# Fitting a nanobody to the strands of a DUF2283 protein

A glutamate sits at the heart of this site on a DUF2283 domain-containing protein from a Verrucomicrobiota bacterium. It lies on a strand, within reach of all the nanobody's binding loops (CDRs). Nothing here comes from an experiment: the structures and every effect on binding are computed.

Target sequence: MSSVKHMLFVRSSKPPIVEIDSESGGVYVRFSDKAVAKTIERQSDGPIITVDVDRQGEVVGIEGLCFTEFSLSQILRQASVRADRVDLSKARFRTAASAHAAAVA

Starting nanobody: QVQLVESGGGLVQPGRSLRLSCAASGYIDSNASRAWYRQAPGKQRELVASIYRSGLTKYADSVKGRFTISRDNGKNTVYLQMNSLKPEDTAVYYCNVLYGDYWGQGTQVTVSS

This is the structural model for those sequences.
């Protein structure tokens, strides 16, 4: 007996911020500044996907691990997330390295 | 505003254990991905262990089998259990919230030979 995945939705039209942490190996796609109320794990072949939702159940962001390569449409599909109001071509990409984040001499 | 406070460091003999704590204040997202880094004098800061929103953990090769990262979501706290400590584990240990610029002040671990 299989579980039925529930489709989750991004309500905002704001372009996402994609954060790539090369040292820890994580990718985070952020759609909203709202507080995370719940983290939902998505079963996937290969990549490990979690979806953060706010108190209203709307998507805040998606964490992905173990990608060999990715696109935003692929991440959304694997996360079972719809973002129909968002222009994904306007996504902003950031890289965050741990050495950059700690300014200690 | 988020603050991270590390604790549990100290001076110990080789072969002993320590447990480091990283308490977060100023937000309630207990599932945020966290990492422990360390920096010894004259060396670059290196990743020691990480725990992700999925619960997946990763470790540096030098600590695999000896260190365990875990979290207590009710206390918004992440731990590093350090067993079988060696002199080469001597460093300042820092915790960090991934995908952001939130770092603690560090806690000193000294393993005397």
């Amino acid at each position: 007996m299989s579980s039925v995945k529930h489709m989750l939705f991004v309500r905002s039209s704001k372009p996402p911020i994609v954060e790539i942490d090369s040292e820890s190996g994580g990718v985070y796609v952020r759609f909203s500044d709202k507080a995370v109320a719940k983290t939902i794990e998505r079963q996937s072949d290969g990549p490990i996907i979690t979806v953060d939702v706010d108190r209203q159940g709307e998507v805040v962001g998606i964490e992905g691990l173990c990608f060999t390569e990715f696109s935003l449409s692929q991440i959304l599909r694997q996360a079972s997330v719809r973002a129909d109001r968002v222009d994904l071509s306007k996504a902003r990409f950031r890289t965050a390295a741990s050495a950059h984040a700690a300014a200690v001499a | 505003q988020v603050q991270l406070v590390e604790s549990g460091g100290g001076l110990v003999q080789p072969g002993r254990s320590l447990r480091l704590s990283c308490a977060a204040s100023g937000y309630i997202d207990s599932n945020a991905s966290r990492a422990w880094y360390r920096q010894a004098p004259g060396k670059q800061r290196e990743l020691v262990a990480s725990i992700y929103r999925s619960g997946l953990t990763k470790y540096a090769d030098s600590v695999k089998g000896r260190f365990t990262i875990s979290r207590d979501n009710g206390k918004n706290t992440v731990y590093l259990q350090m067993n079988s400590l060696k002199p080469e584990d001597t460093a300042v240990y820092y915790c960090n919230v991934l995908y952001g610029d939130y770092w603690g002040q560090g806690t000193q671990v000294t393993v005397s030979s």

Numbering is sequential along each chain and follows no antibody scheme. The glutamate is target E63. It hydrogen-bonds to binder S33, Y99 and the backbone of R53, while binder Y52 rests against it. Each mutant is made from, and compared with, the best design so far, called the template. All mutations are in the binder.

## The loops around target E63

Let's talk about Y52R+Y99F. The pair is predicted to hurt binding badly. In the template, binder Y52 hydrogen-bonds to the backbone of target S24, while binder Y99 lies against target E19, D21, G26, V27 and Y28 and bonds to E63. The mutant lacks both tyrosine hydroxyls and cannot be placed reliably on the target. Either mutation could be responsible.

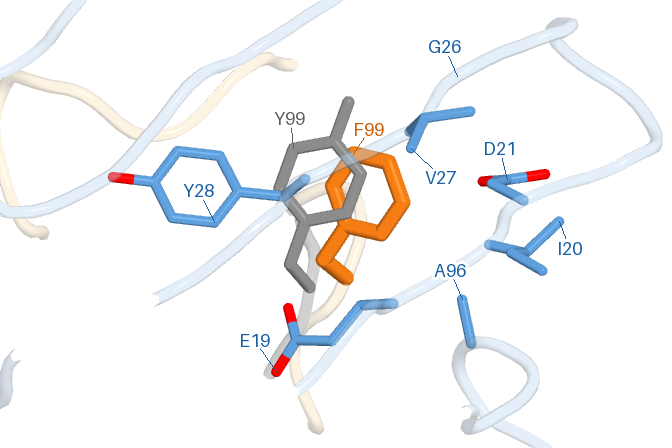
Y99F near target E19, D21 and Y28, with the old side chain gray, the new one orange and target residues blue. Throughout, dashed lines are the polar contacts of just the one model drawn; the text follows the consensus of the predictions, so the two can differ.

Introduced into the binder, N31S lowers the predicted affinity. This CDR1 asparagine hydrogen-bonds to target T39, whereas serine only grazes it. Serine can form hydrogen bonds too, but it is shorter and probably lacks the reach.

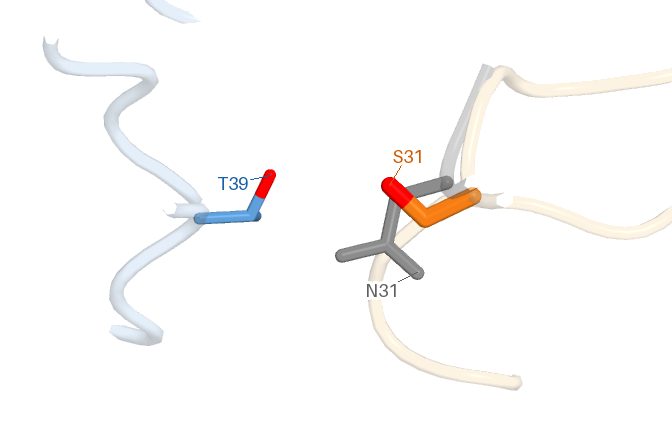
N31S beside target T39.

With S33G+Y99R installed, the nanobody is expected to be a far inferior binder, and its position on the target becomes uncertain. Both original side chains hydrogen-bond to target E63. Glycine has no side chain to offer, and although arginine looks a natural partner for this acidic patch, its charge is evidently not enough in this combination.

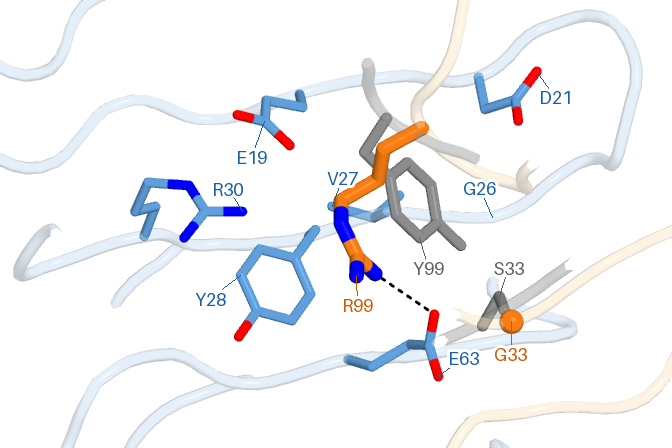
S33G and Y99R with target E19, D21, Y28 and E63.

After Y99Q, the binder is predicted to bind much more loosely. This mutant isolates the CDR3 tyrosine, and no dependable binding mode remains. Glutamine can still donate a hydrogen bond, so the result suggests a need for the ring's length and its broad contact with target G26, V27 and Y28.

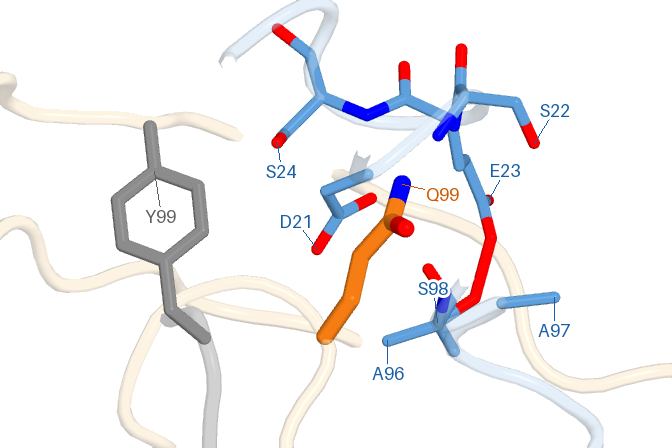
Y99Q, overlaid on the template's pose, with target D21, E23 and S24.

The affinity prediction for S33R+R53F+L98F is a steep decline from the template. Binder S33 bonds to target E63, binder R53 forms a salt bridge with target D52, and binder L98 leans on target S24. The mutant has no clear placement. Phenylalanine cannot keep the salt bridge, and added bulk at the other positions may crowd the interface, but these effects cannot be separated.

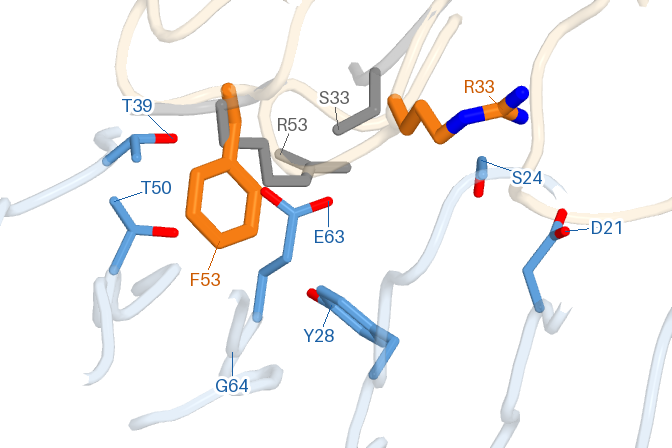
R53F and S33R, overlaid on the template's pose, with target Y28, T50 and E63.

## CDR2 and the surface near target L65

Consider Y52Q+S54A+Y99F, which severely harms modelled binding. Binder S54 only skims target E41, I48, T50, E63 and L65, whereas both tyrosines make close contacts and hydrogen bonds. That makes the tyrosine mutations the likelier culprits, though there is no trustworthy mutant complex to check.

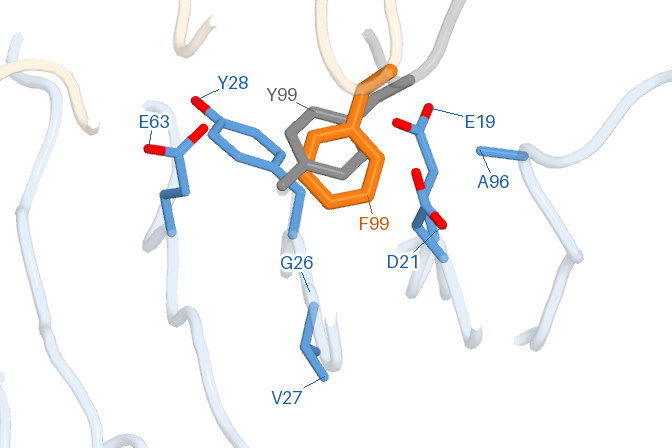
Y99F among target E19, D21, Y28 and E63.

Introducing N31T+S54F leaves the predicted affinity heavily compromised and the binding mode unresolved. Threonine is shorter than asparagine and may miss the bond to target T39. At binder position 54, a large ring replaces a serine that already brushes the target's strands, so there may be too little room.

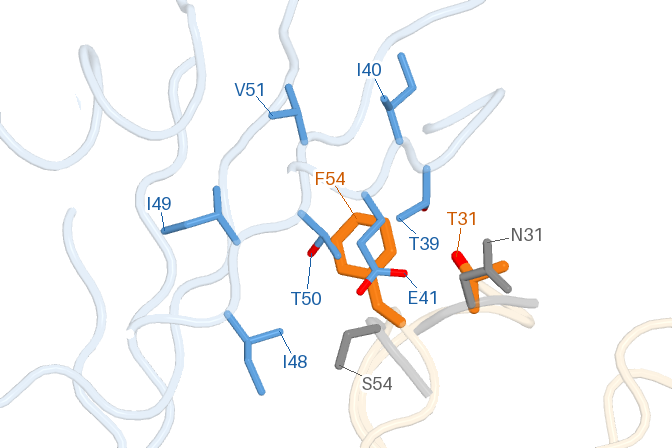
S54F and N31T, overlaid on the template's pose, with target T39, E41, I48 and T50.

With Y52Q+S54Y in place, the model predicts a much poorer binder and finds no convincing fit. CDR2 loses the ring that lies on target S24, E63 and L65 and gains one where serine makes only glancing contact. A ring at binder position 54 apparently cannot stand in for one at 52.

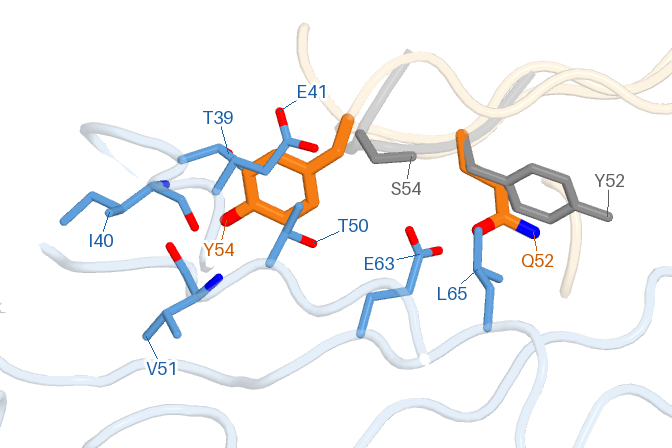
S54Y and Y52Q, overlaid on the template's pose, with target E41, T50, E63 and L65.

After Y52L+R53N, binding is expected to be far looser. Leucine keeps hydrophobic character but loses the flat face that tyrosine presents to target L65. Asparagine has neither arginine's length nor the charge that pairs it with target D52. Both losses are plausible causes, and the new contacts are too uncertain to read.

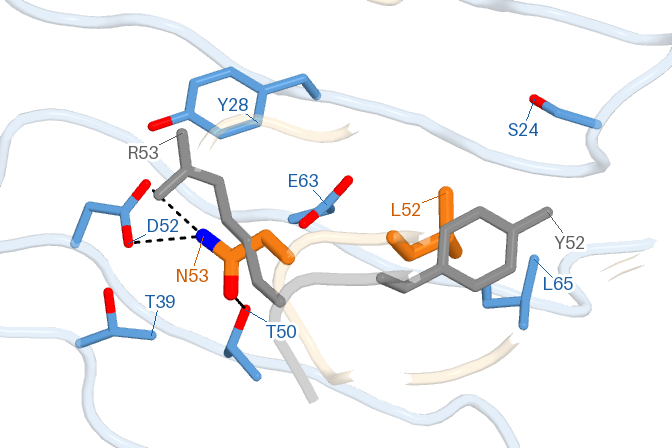
R53N and Y52L with target S24, D52, E63 and L65.

For Y52F+L98M, the computed affinity is an improvement over the template. Binder F52 still lies against target S24, E63 and L65, but gives up the hydrogen bond to the S24 backbone, so that bond appears dispensable here. In CDR3, the flexible methionine meets target D21, where leucine met S24. Either mutation could supply the gain, and both pass into the new template.

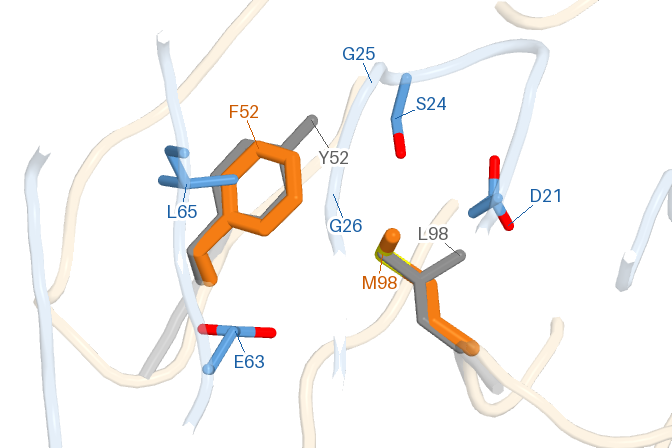
Y52F and L98M with target D21, S24, E63 and L65.

## CDR3 and the patch around target Y28

Let's turn to D29H+G100I. It is predicted to damage binding greatly. In CDR1, histidine touches target V36 just as aspartate does. In CDR3, isoleucine trades glycine's faint contact with target S98 for a faint one with R30. These contacts do not explain the loss, though removing a negative charge or a flexible glycine might contribute.

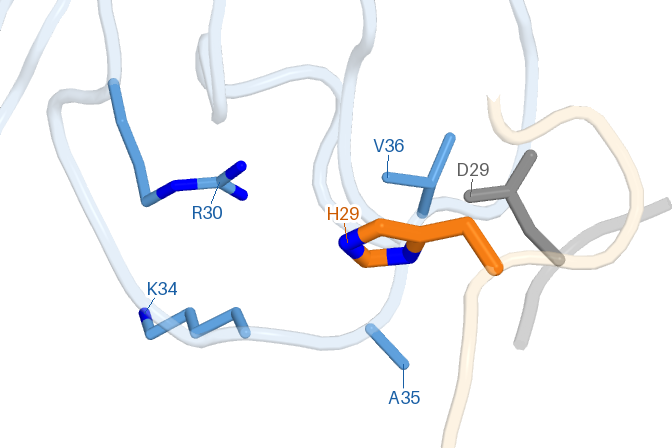
D29H near target R30, K34, A35 and V36.

Introduced on its own, Y99D sharply reduces the computed affinity, leaving no reliable complex. The tyrosine sits among target E19, D21 and E63, all acidic. Aspartate removes both the ring and the hydrogen-bond donor, and adds a charge that those neighbours probably repel.

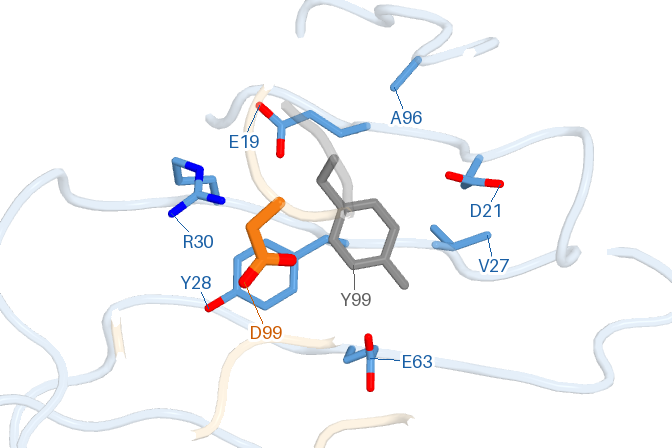
Y99D, overlaid on the template's pose, with target E19, D21, Y28 and E63.

Carrying R53H+N96L+Y99S, the nanobody is predicted to be a far weaker binder, with no settled position. Histidine is short and mostly neutral, a poor substitute in the salt bridge to target D52, and serine cannot cover the tyrosine's footprint. Binder N96 has no consistent target contact in the template, so its part is unclear.

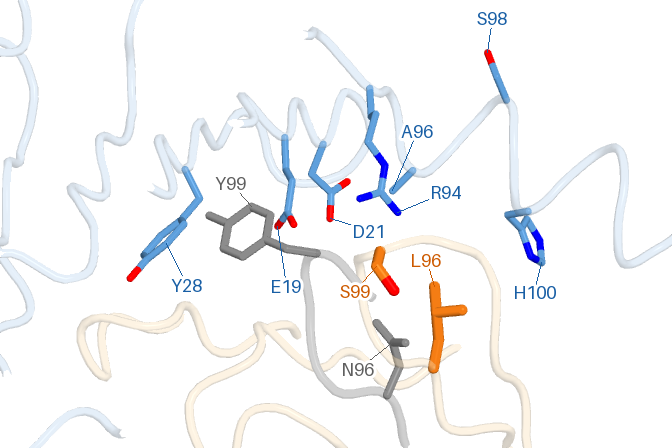
Y99S and N96L with target E19, D21, Y28 and A96.

After Y99K+G100L, modelled binding is much looser and the placement doubtful. Lysine complements the nearby target acids in charge, but its thin chain is unlikely to fill the space of a ring. Binder G100 hardly meets target S98, so any cost of leucine there may come from added bulk or an altered loop shape.

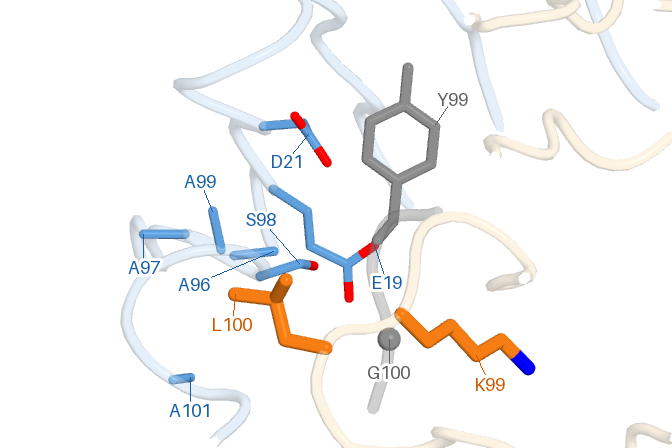
Y99K and G100L, overlaid on the template's pose, with target E19, D21, A96 and S98.

## The flanks of the site

The affinity prediction for L56Y is a gain over the template. This CDR2 leucine rests on target I48 and L65, and tyrosine keeps the same partners. Its broader ring probably covers these hydrophobic side chains more fully. As the only mutation, L56Y earns the credit, and it joins the template.

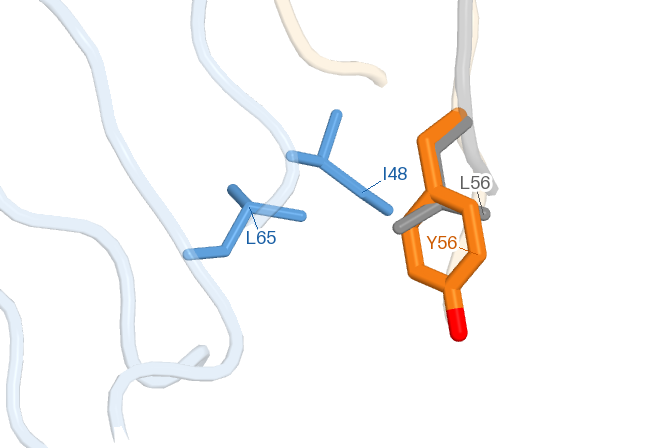
L56Y against target I48 and L65.

Introduced into this template, N31S leaves the predicted affinity about the same. The hydrogen bond to target T39 again dwindles to a light touch, yet the penalty seen in the starting design is absent. Perhaps the intervening mutations make that bond less important. The template keeps N31.

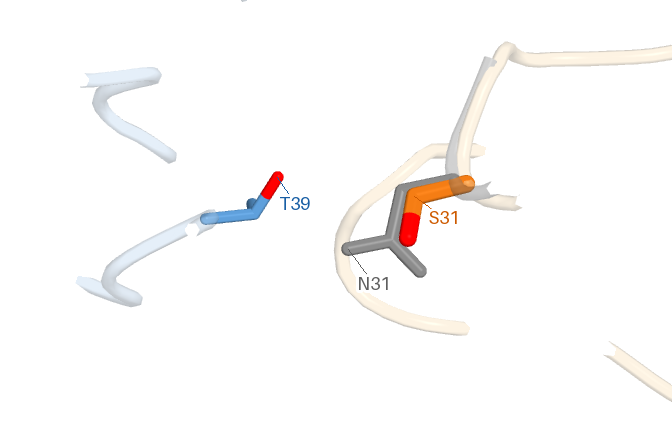
N31S next to target T39.

With D101Y installed, the nanobody is expected to be a much worse binder. This CDR3 aspartate has no lasting contact with the target, and the mutant cannot be positioned with confidence, so contacts offer no explanation. An effect on the loop's conformation is one possibility.

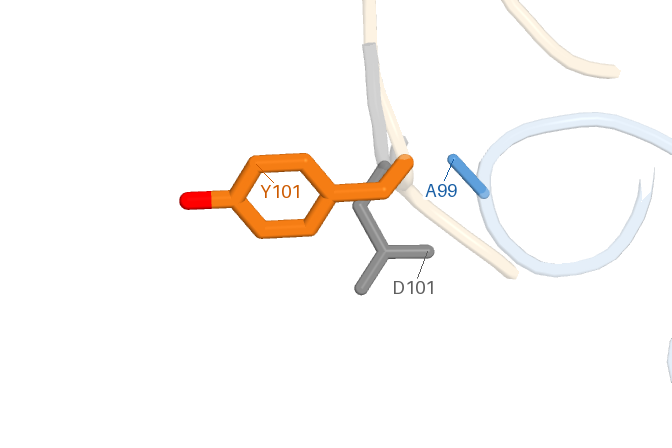
D101Y, overlaid on the template's pose, near target A99.

## CDR1 and CDR3 at the rim

With N31T+S54F+G100Y, the model predicts a far inferior binder whose placement is unreliable. As with N31T+S54F alone, the bond to target T39 is at risk, and a ring may crowd target E41, I48 and T50. Adding tyrosine at binder position 100, where glycine now makes no regular contact, does not rescue that pair.

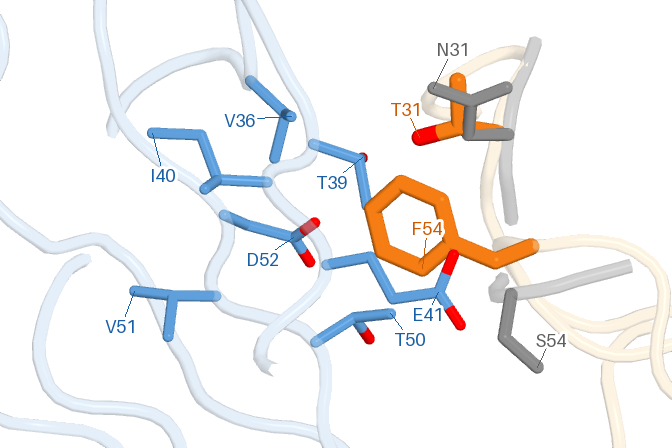
S54F and N31T, overlaid on the template's pose, with target T39, E41 and T50.

After I28L+G100I+D101Y, the binder is predicted to bind more tightly. None of the original residues touches the target consistently. Now binder Y101 lies on target A96 and A101, whose small nonpolar side chains can suit a flat ring, and binder I100 grazes target R30. Binder L28 stays out of steady contact, but its neighbour Y27 gains a hold on target A35.

D101Y alone and G100I paired with D29H both fare badly, so context matters. Isoleucine may help orient the tyrosine, or I28L may shift CDR1, but no mutant isolates either effect. All three mutations are carried forward.

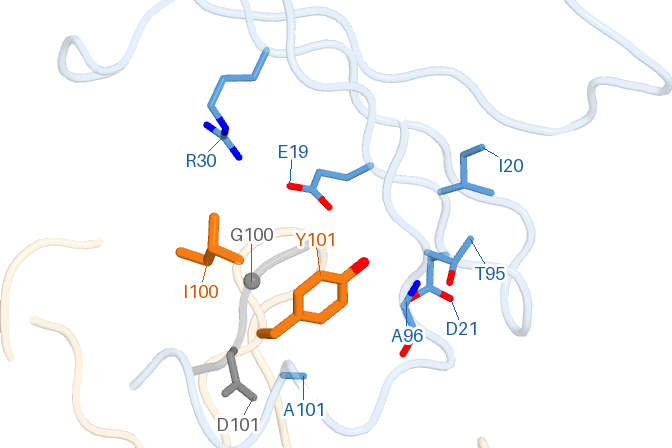
D101Y and G100I with target R30, A96 and A101.

## The whole interface

The best design carries I28L+Y52F+L56Y+L98M+G100I+D101Y. It is predicted to bind far better than the starting nanobody, and its interface is modelled with confidence.

Final sequence: QVQLVESGGGLVQPGRSLRLSCAASGYLDSNASRAWYRQAPGKQRELVASIFRSGYTKYADSVKGRFTISRDNGKNTVYLQMNSLKPEDTAVYYCNVMYIYYWGQGTQVTVSS

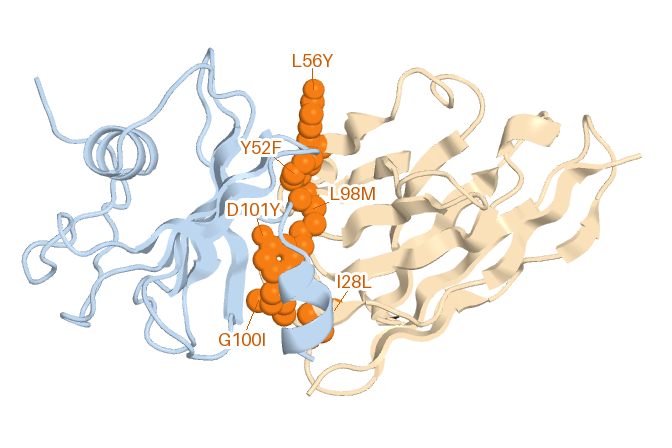
The final complex, with the target pale blue, the binder pale orange and side chains that differ from the start as orange spheres.

At the centre, the predictions favor tyrosine at binder position 99, with its ring against target G26, V27 and Y28 and its hydroxyl available to E63. Every favored design also keeps binder S33, which bonds to target E63, and binder R53, which pairs with target D52, although neither is mutated alone. Framework residues L47 and K58 support the interface at the target loop containing E23 and S24.

Around that centre, the predictions favor aromatic rings on nonpolar surfaces: binder Y56 on target I48 and L65, and binder F52 on target L65. F52 arrives together with a flexible methionine at binder position 98, beside target D21. Binder Y101 suits target A96 and A101, but is favored only in the company of I28L and G100I. Asparagine is the safer choice at binder position 31, though serine is tolerated in a later template.

The predictions argue most directly against replacing binder Y99 with a smaller polar or acidic side chain. They also disfavor every combination tried that puts a positive charge at binder position 99, removes the ring at 52, gives up the arginine at 53 or places a bulky ring at 54.